# Mutating an antibody Fv against a DUF3168 domain-containing protein

The target is a DUF3168 domain-containing protein: MEPIMTPTAAIYTFMAGFGIPAYTATSVPDNAEFPYITYELAVDDFWGGEVALVMDIWYRGDSEAEPNAKAREVSKALIGCKCIPCDGGGVILKKGSPFCQSMGDAADGKIKRRHINVTAEFITSF

The starting heavy (HC) and light (LC) chains, each numbered sequentially, are: VH: EVQLVESGGGLVKPGGSLKLSCAASGFTIGDHMMSWVRQSPEKRLEWVAEVLGGGNLIYYPDTLTGRFTISRDNAKNTLYLEMTSLRSEDTAMYYCASPVNNIDYWGQGTLVTVSA VL: DIVMTQSPSSLAVSVGEKVTMSCRSSQSLFHEDVQENIFAWFQQKPGQSPKMLIYWASTRASGVPDRFTGSGSGTDFTLTISSVQAEDLAVYYCKQNYKGSTFGGGTKLEIK

Here is the predicted structure of the unmutated complex.
């Protein structure tokens, strides 16, 4: 019997669906190999519908082509919305604003980071 | 076997405080949506607090904001509701609830009575 | 706030009879992005905690008998019990989660 995903697992499954490892921002292994995705629900304590979901795509190398292509893949997955059934309801993901920002790292000039804003709405059937 | 057991209810005077507990077994609460729902003596049901996303997303109705705090301790697999500045209208049976595999589980409730 | 109004407040029927009860919301509960009504029916038997019967207006929760049917959309919702059994003695509540969470006042079902 297939278990029903929790809301947390539904978000992980979306993040892990892009062909590179995904971690919550607090769970990145010390030896994590590029490329990878990190994400975090960045939230007020009061929930009024939509919540900021911050996603970062991490590459290391000289080229911007791969991180740009991955960011476009995420953009395509969020055209309109991404609606994911989960335990007790569902999760709706949409593009945030601004959608994507390129960032570097002061200590390592080969790091290519794409900072992606997503909005999440949690719907309960409960 | 999924089970939720509330405790910590009792008699308090107006302005007082209580902290309710909901001990969960049969599943790990940190991954699940969990709620506190109260039922008045007139049998009206009212949702009073909800937590999602491992404790990062917390929601209260506007009328209760600032007086009630939901929290959870994943190591103890326990959900809490801290209630302050209690009023007579807070008298109710307090249930905790969670969906697990799209089945809603509720505890038996714990009674809170606010009376002078 | 979204107001949920249930009718009737109580009714009594014999075993085997069909029962219909209504719930109206003060605004539409249809969510365009998920294409579902964010609406549920709950049952509370005497001395017990509530139990979800129907979610998203018409989907039966696991283990709920076929005699329970939810219907309606937007602002008007109906719970139907096709052949009432003795164990169906309960108060039935509707609930919306479209904006916050609001329960209706309940419909008490008695068995003659």
């Amino acid at each position: 019997m297939e278990p029903i995903m929790t809301p947390t697992a539904a978000i992980y499954t979306f993040m892990a669906g892009f062909g590179i490892p995904a971690y919550t921002a607090t769970s990145v292994p010390d030896n994590a190999e590029f490329p990878y995705i990190t994400y975090e629900l960045a939230v007020d304590d009061f929930w009024g519908g939509e919540v900021a979901l911050v996603m970062d795509i991490w590459y290391r190398g000289d080229s911007e082509a791969e991180p740009n292509a991955k960011a476009r893949e995420v953009s395509k997955a969020l055209i309109g919305c991404k609606c994911i059934p989960c335990d007790g309801g569902g999760v709706i993901l949409k593009k945030g604003s601004p959608f994507c920002q390129s960032m570097g790292d002061a200590a390592d000039g080969k790091i290519k980071r794409r900072h992606i804003n997503v909005t999440a709405e949690f719907i309960t059937s409960f | 076997e999924v089970q939720l057991v509330e405790s910590g209810g009792g008699l308090v005077k107006p302005g007082g405080s209580l902290k309710l507990s909901c001990a969960a077994s049969g599943f790990t609460i940190g991954d699940h949506m969990m709620s506190w729902v109260r039922q008045s003596p007139e049998k009206r049901l009212e949702w009073v607090a909800e937590v999602l996303g491992g404790g990062n997303l917390i929601y209260y109705p506007d009328t209760l904001t600032g007086r009630f705090t939901i929290s959870r301790d994943n190591a103890k697999n326990t959900l809490y509701l801290e209630m302050t500045s209690l009023r007579s209208e807070d008298t109710a049976m307090y249930y905790c609830a969670s969906p697990v595999n799209n089945i809603d589980y509720w505890g038996q409730g714990t009674l809170v009575t606010v009376s002078a | 706030d979204i107001v949920m109004t249930q009718s009737p407040s109580s009714l009594a029927v014999s075993v085997g009879e069909k029962v219909t009860m209504s719930c109206r919301s003060s605004q539409s509960l249809f969510h365009e992005d998920v294409q579902e009504n964010i609406f549920a029916w709950f049952q509370q038997k005497p001395g017990q905690s509530p139990k979800m019967l129907i979610y998203w207006a018409s989907t039966r929760a696991s283990g709920v008998p076929d005699r329970f049917t939810g219907s309606g959309s937007g602002t008007d919702f109906t719970l139907t019990i096709s052949s009432v059994q003795a164990e169906d003695l309960a108060v039935y509540y509707c609930k919306q989660n479209y904006k916050g969470s609001t329960f209706g006042g309940g419909t008490k079902l008695e068995i003659k």

All structures and binding outcomes here come from computational prediction, and none has been measured.

## HC S98Y and LC W56D

Combining HC S98Y with LC W56D is predicted to destabilize the complex severely. In the starting design, our template, LC Trp56 rests against target Gly89 and Ser125, while HC Ser98 has no steady contact. The mutant cannot be placed with confidence. Trading a broad ring for a small charge could be costly, as could crowding from tyrosine.

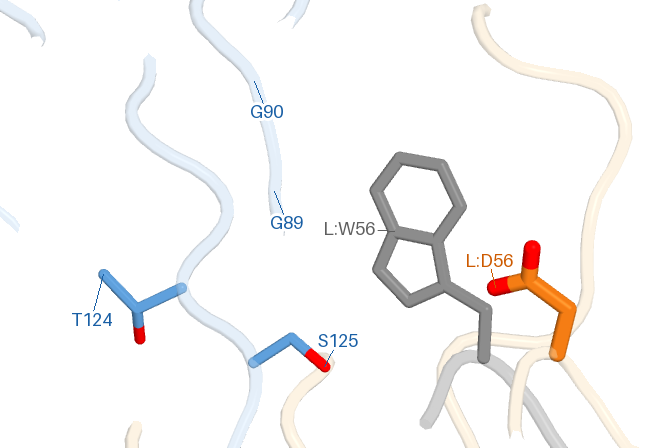
LC W56D near target Gly89 and Ser125, with the old side chain gray, the new one orange and target residues blue. Dashes in these pictures mark polar contacts in a single prediction; only those that persist from model to model count as bonds in the text.

## HC A97S and HC S98M

HC A97S plus HC S98M is predicted to be neutral. Neither CDR-H3 position holds a steady target contact before or after, which may explain the tolerance. The template stays.

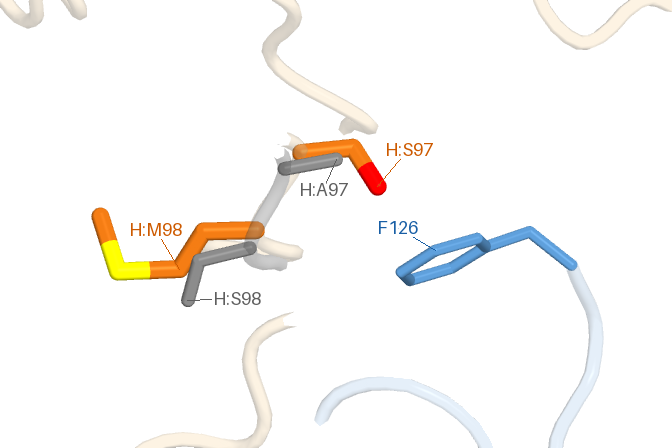
HC A97S and HC S98M beside target Phe126.

## HC L57S and HC Y59T

With HC L57S and HC Y59T, the Fv is far less likely to bind, by the model. In the template's CDR-H2, Leu57 lies against target Leu41, Val51 and Phe122, and Tyr59 against target Phe46 and Trp47. The mutant yields no reliable binding arrangement, plausibly because small polar side chains cannot cover this greasy patch.

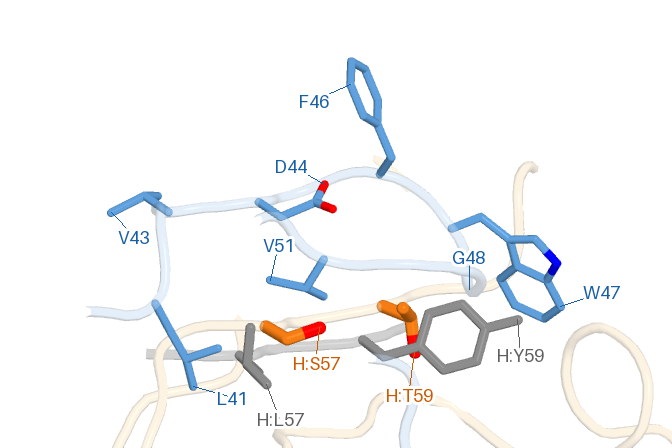
HC L57S and HC Y59T with target Leu41, Phe46, Trp47 and Val51.

## HC G54D and HC I58N

HC G54D with HC I58N leaves the prediction essentially unchanged. HC Gly54 only grazes target Thr8, and aspartate finds no lasting partner. HC position 58 swaps a faint touch on target Asp45 for one on Asp44. These side chains seem peripheral, and neither mutation is kept.

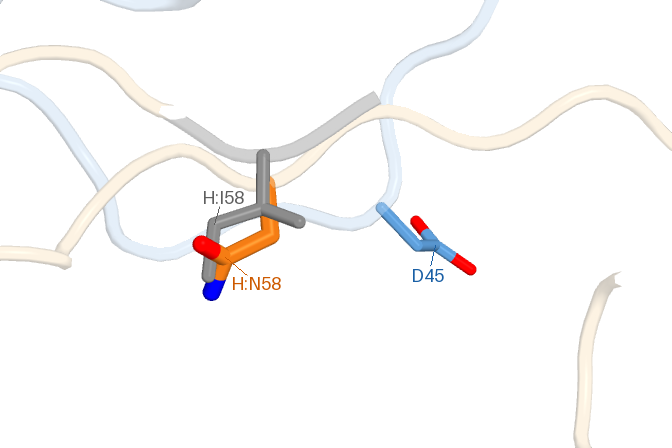
HC I58N next to target Asp45.

## HC N101W and LC N97D

The mutant carrying HC N101W and LC N97D is far inferior by the score. In the template, HC Asn101 hydrogen-bonds to target Asp87 and the backbone of Ile4, and LC Asn97 to target Thr124. The mutant's position is too uncertain to read contacts from. Tryptophan may not fit, or aspartate may bring an unwelcome charge near the target's C-terminus.

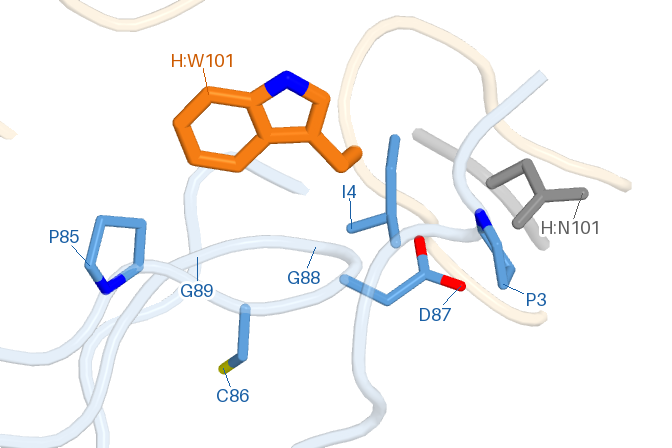
HC N101W laid onto the template's pose, near target Ile4 and Asp87.

## HC D104L and LC N97G

Pairing HC D104L with LC N97G is predicted to be beneficial. HC position 104 still meets target Phe126, but with a hydrocarbon side chain better suited to an aromatic ring. LC Gly97 gives up the hydrogen bond to target Thr124, while LC Val34, Ala40 and Trp56 gain packing on target Ile123, Phe126 and Thr124, respectively.

The target's tail may settle better with less charge and more room around it, though neither mutation can take sole credit. This mutant becomes the template.

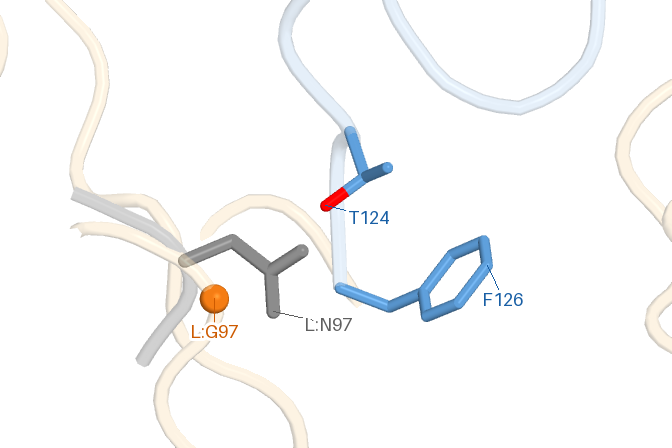
LC N97G beside target Thr124 and Phe126.

## HC N102G and LC G97N

HC N102G together with LC G97N makes binding less likely, by the model. HC Gly102 keeps the backbone hydrogen bond to target Asp87 but loses asparagine's packing on target Ile4 and its bond to Gly88. LC Asn97 bonds to target Thr124 and Phe126, yet LC Val34 and Trp56 lose packing. The new hydrogen bonds apparently cannot cover the losses.

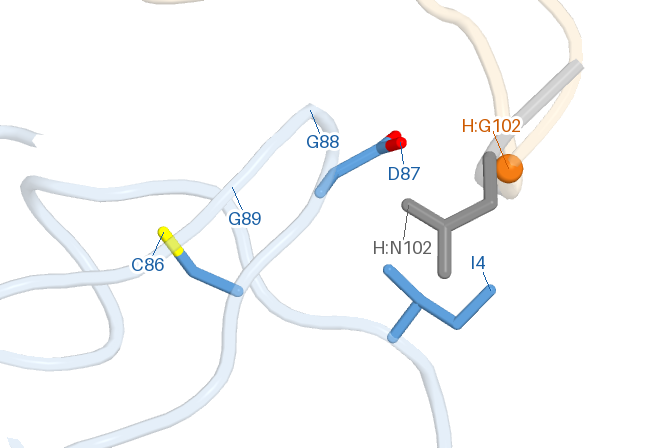
HC N102G with target Ile4, Asp87 and Gly88.

## HC E50T and LC E36Q

HC E50T and LC E36Q are jointly predicted to stabilize the complex. HC Glu50 only skims target Thr124, whereas threonine nestles against target Phe46 and Trp47. Nearby, HC Trp47 gains contact with target Phe126, and LC Ser101 with target Trp47. A compact, uncharged residue probably suits these rings better than a carboxylate.

LC position 36 has no steady contact in either form, though losing its charge could matter too. Both mutations enter the template.

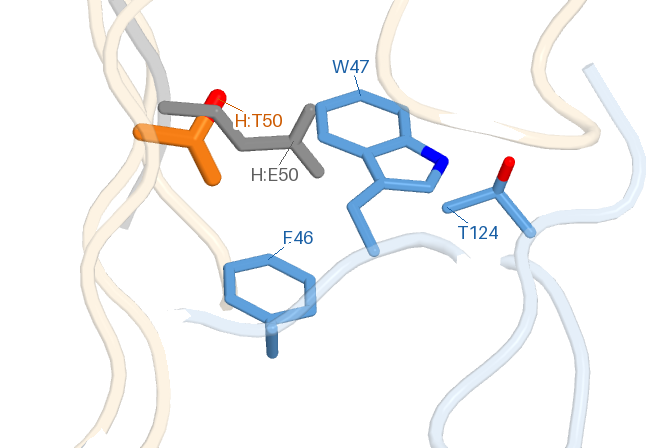
HC E50T with target Phe46, Trp47 and Thr124.

## HC M33Y and HC G55Y

Adding HC M33Y and HC G55Y gives an inferior mutant by the score. HC Tyr33 keeps target Thr124 but trades methionine's contacts with target Trp47 and Phe126 for Pro7 and Phe46. HC Tyr55 reaches target Thr8, Ile11, Leu41 and Phe122, where glycine had no steady partner. Meanwhile, HC Asn56 loses its hydrogen bonds to the backbone of target Leu41 and Asp44, so the added bulk may dislodge CDR-H2.

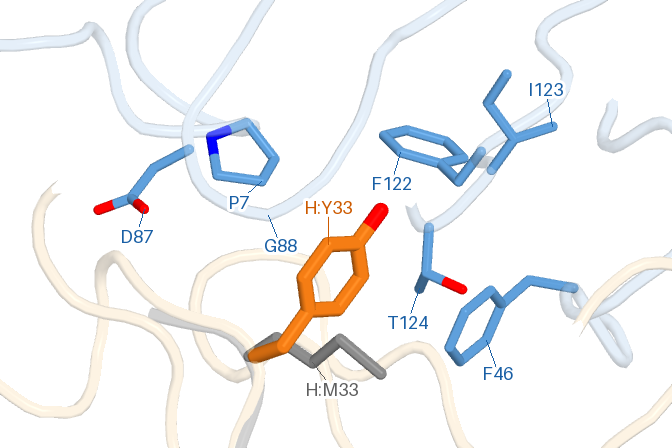
HC M33Y among target Pro7, Phe46 and Thr124.

## HC L104V and LC Y98W

The prediction for HC L104V with LC Y98W is deleterious. HC Val104 still touches target Phe126, but HC Met33 no longer does, hinting that the shorter side chain changes how the ring sits. LC Trp98 merely brushes target Trp47 and Gly48, adding little over tyrosine. HC Ile58 also loses its backbone bond to target Asp44.

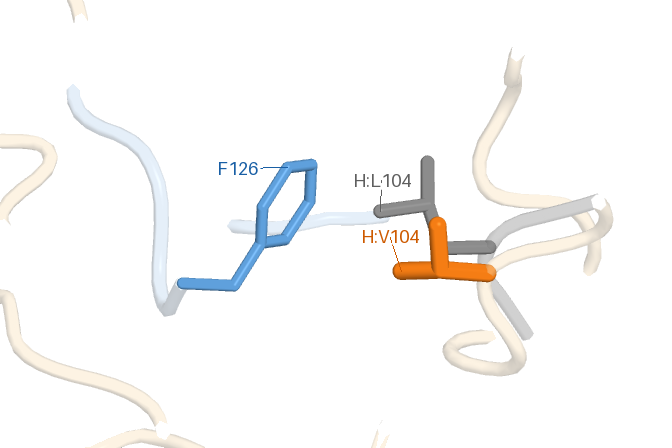
HC L104V against target Phe126.

## LC I38V and LC G97N

By the model, LC I38V plus LC G97N is less likely to bind. LC Val38 retains target Ile123 and adds Ser125, while LC Asn97 bonds to the backbone of target Thr124 and Phe126. However, HC Met33 and HC Trp47 release target Phe126, and HC Thr50 releases target Phe46. Asparagine may gain its bonds at the expense of aromatic packing.

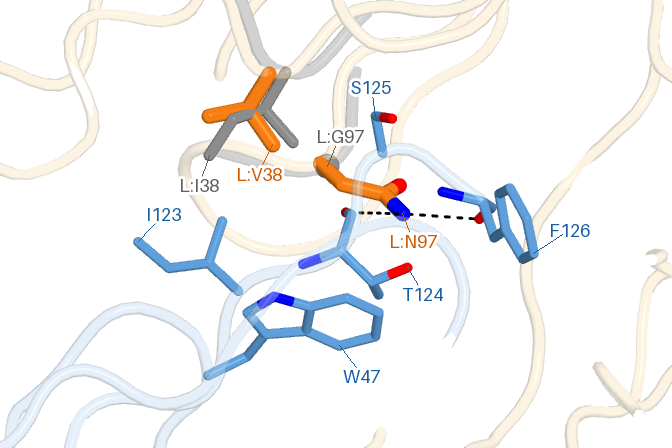
LC G97N and LC I38V with target Trp47, Ile123, Thr124 and Phe126.

## HC V100I and LC G100I

HC V100I alongside LC G100I is predicted to destabilize the complex. HC position 100 hardly reaches target Asp87 with either side chain. The clearer change is in CDR-L3, where Gly100 hydrogen-bonds through its backbone to target Trp47 and isoleucine only packs against it. Glycine probably allows a close approach that a branched residue prevents.

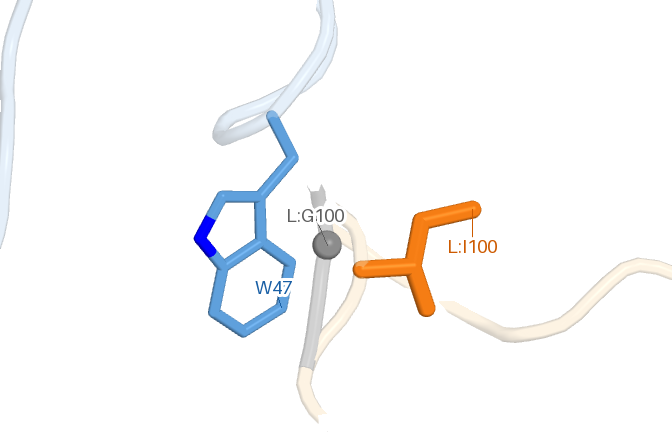
LC G100I beside target Trp47.

## HC N102F and LC Y98L

The score ranks HC N102F with LC Y98L as inferior to the template. HC Phe102 packs against target Ile4, Asp87 and Ser125, but its ring cannot make asparagine's hydrogen bond to the backbone of target Gly88. LC position 98 stays marginal. As with glycine at HC 102, the missing polar contact is a possible cause.

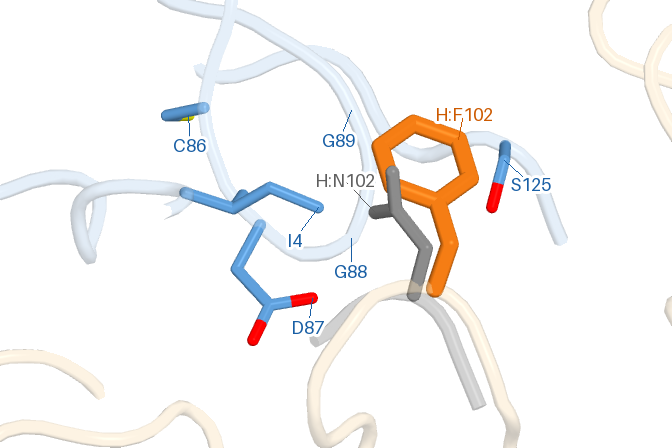
HC N102F with target Ile4, Asp87, Gly88 and Ser125.

## HC L104D and LC G97N

Restoring the starting residues through HC L104D and LC G97N is predicted to be deleterious. HC Asp104 puts a charge back beside target Phe126, and LC Asn97 again bonds to the tail's backbone. HC Trp47 loses target Phe126, and HC Thr50 loses target Phe46. The leucine and glycine pair thus still appears useful with HC Thr50 present.

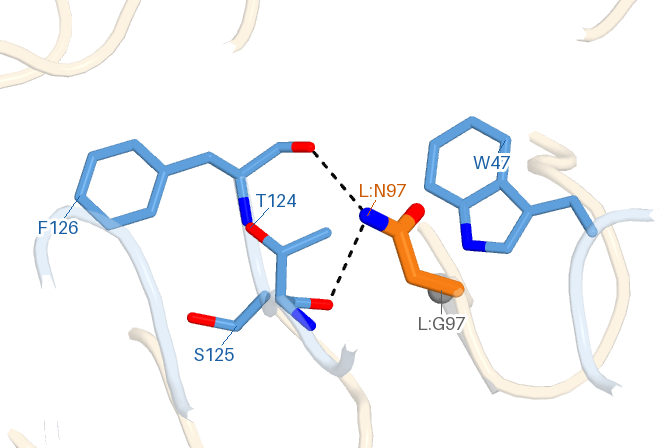
LC G97N with target Trp47, Thr124 and Phe126.

## HC N56L and HC P99R

HC N56L combined with HC P99R is much less likely to bind, by the model. HC Leu56 touches target Val43 but lacks asparagine's hydrogen bonds to target Leu41 and Asp44, and neighboring HC Ile58 loses its own bond to that aspartate. HC Arg99 bonds to target Ser125 while abandoning proline's packing on target Phe126. Disturbing both anchors could explain the large drop.

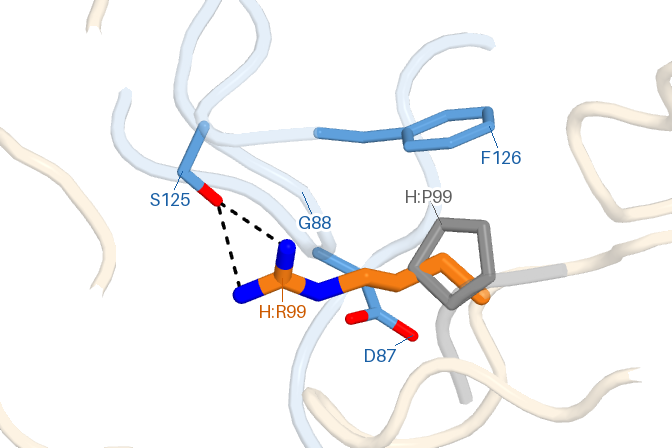
HC P99R among target Asp87, Gly88, Ser125 and Phe126.

## The resulting design

The best design carries HC E50T, HC D104L, LC E36Q and LC N97G. It is far superior to the start by the score, with a confidently predicted interface: VH: EVQLVESGGGLVKPGGSLKLSCAASGFTIGDHMMSWVRQSPEKRLEWVATVLGGGNLIYYPDTLTGRFTISRDNAKNTLYLEMTSLRSEDTAMYYCASPVNNILYWGQGTLVTVSA VL: DIVMTQSPSSLAVSVGEKVTMSCRSSQSLFHEDVQQNIFAWFQQKPGQSPKMLIYWASTRASGVPDRFTGSGSGTDFTLTISSVQAEDLAVYYCKQGYKGSTFGGGTKLEIK

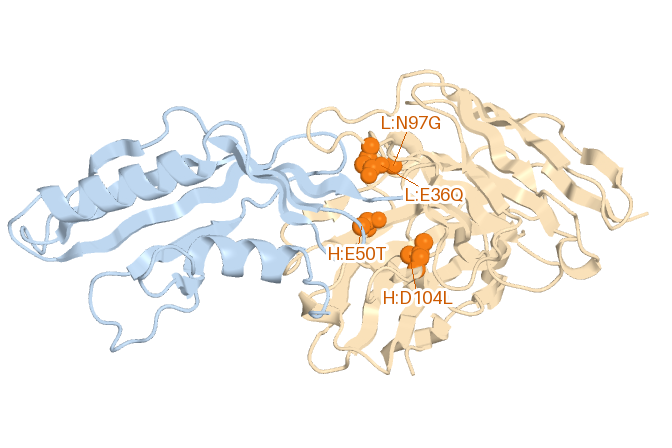
The final complex, with the target pale blue, the binder pale orange and side chains that differ from the start as orange spheres.

## What this target wants

The predictions favor mostly nonpolar surroundings for the target's aromatic residues. Its C-terminal Phe126 sits among HC Met33, Trp47, Pro99 and Leu104 and LC Ala40 and Met52, with LC Lys95 bonding to its backbone. Target Phe46 and Trp47 suit a compact residue at HC 50 and large hydrophobic ones at HC 57 and 59. LC Trp56 covers target Thr124 and Ser125.

Around this core, the model prefers asparagines at HC 56, 101 and 102, where hydrogen bonds hold target Leu41, Asp44, Asp87 and Gly88. It also favors glycines at LC 97 and 100, whose backbones bond to target Trp47.

Because mutations came in pairs, individual roles remain inferences. Still, the predictions argue against acidic residues beside the target's rings, shrinking the hydrophobic contacts, and replacing those asparagines and glycines with bulky side chains. New contacts seem a poor bargain when they displace existing packing or backbone hydrogen bonds.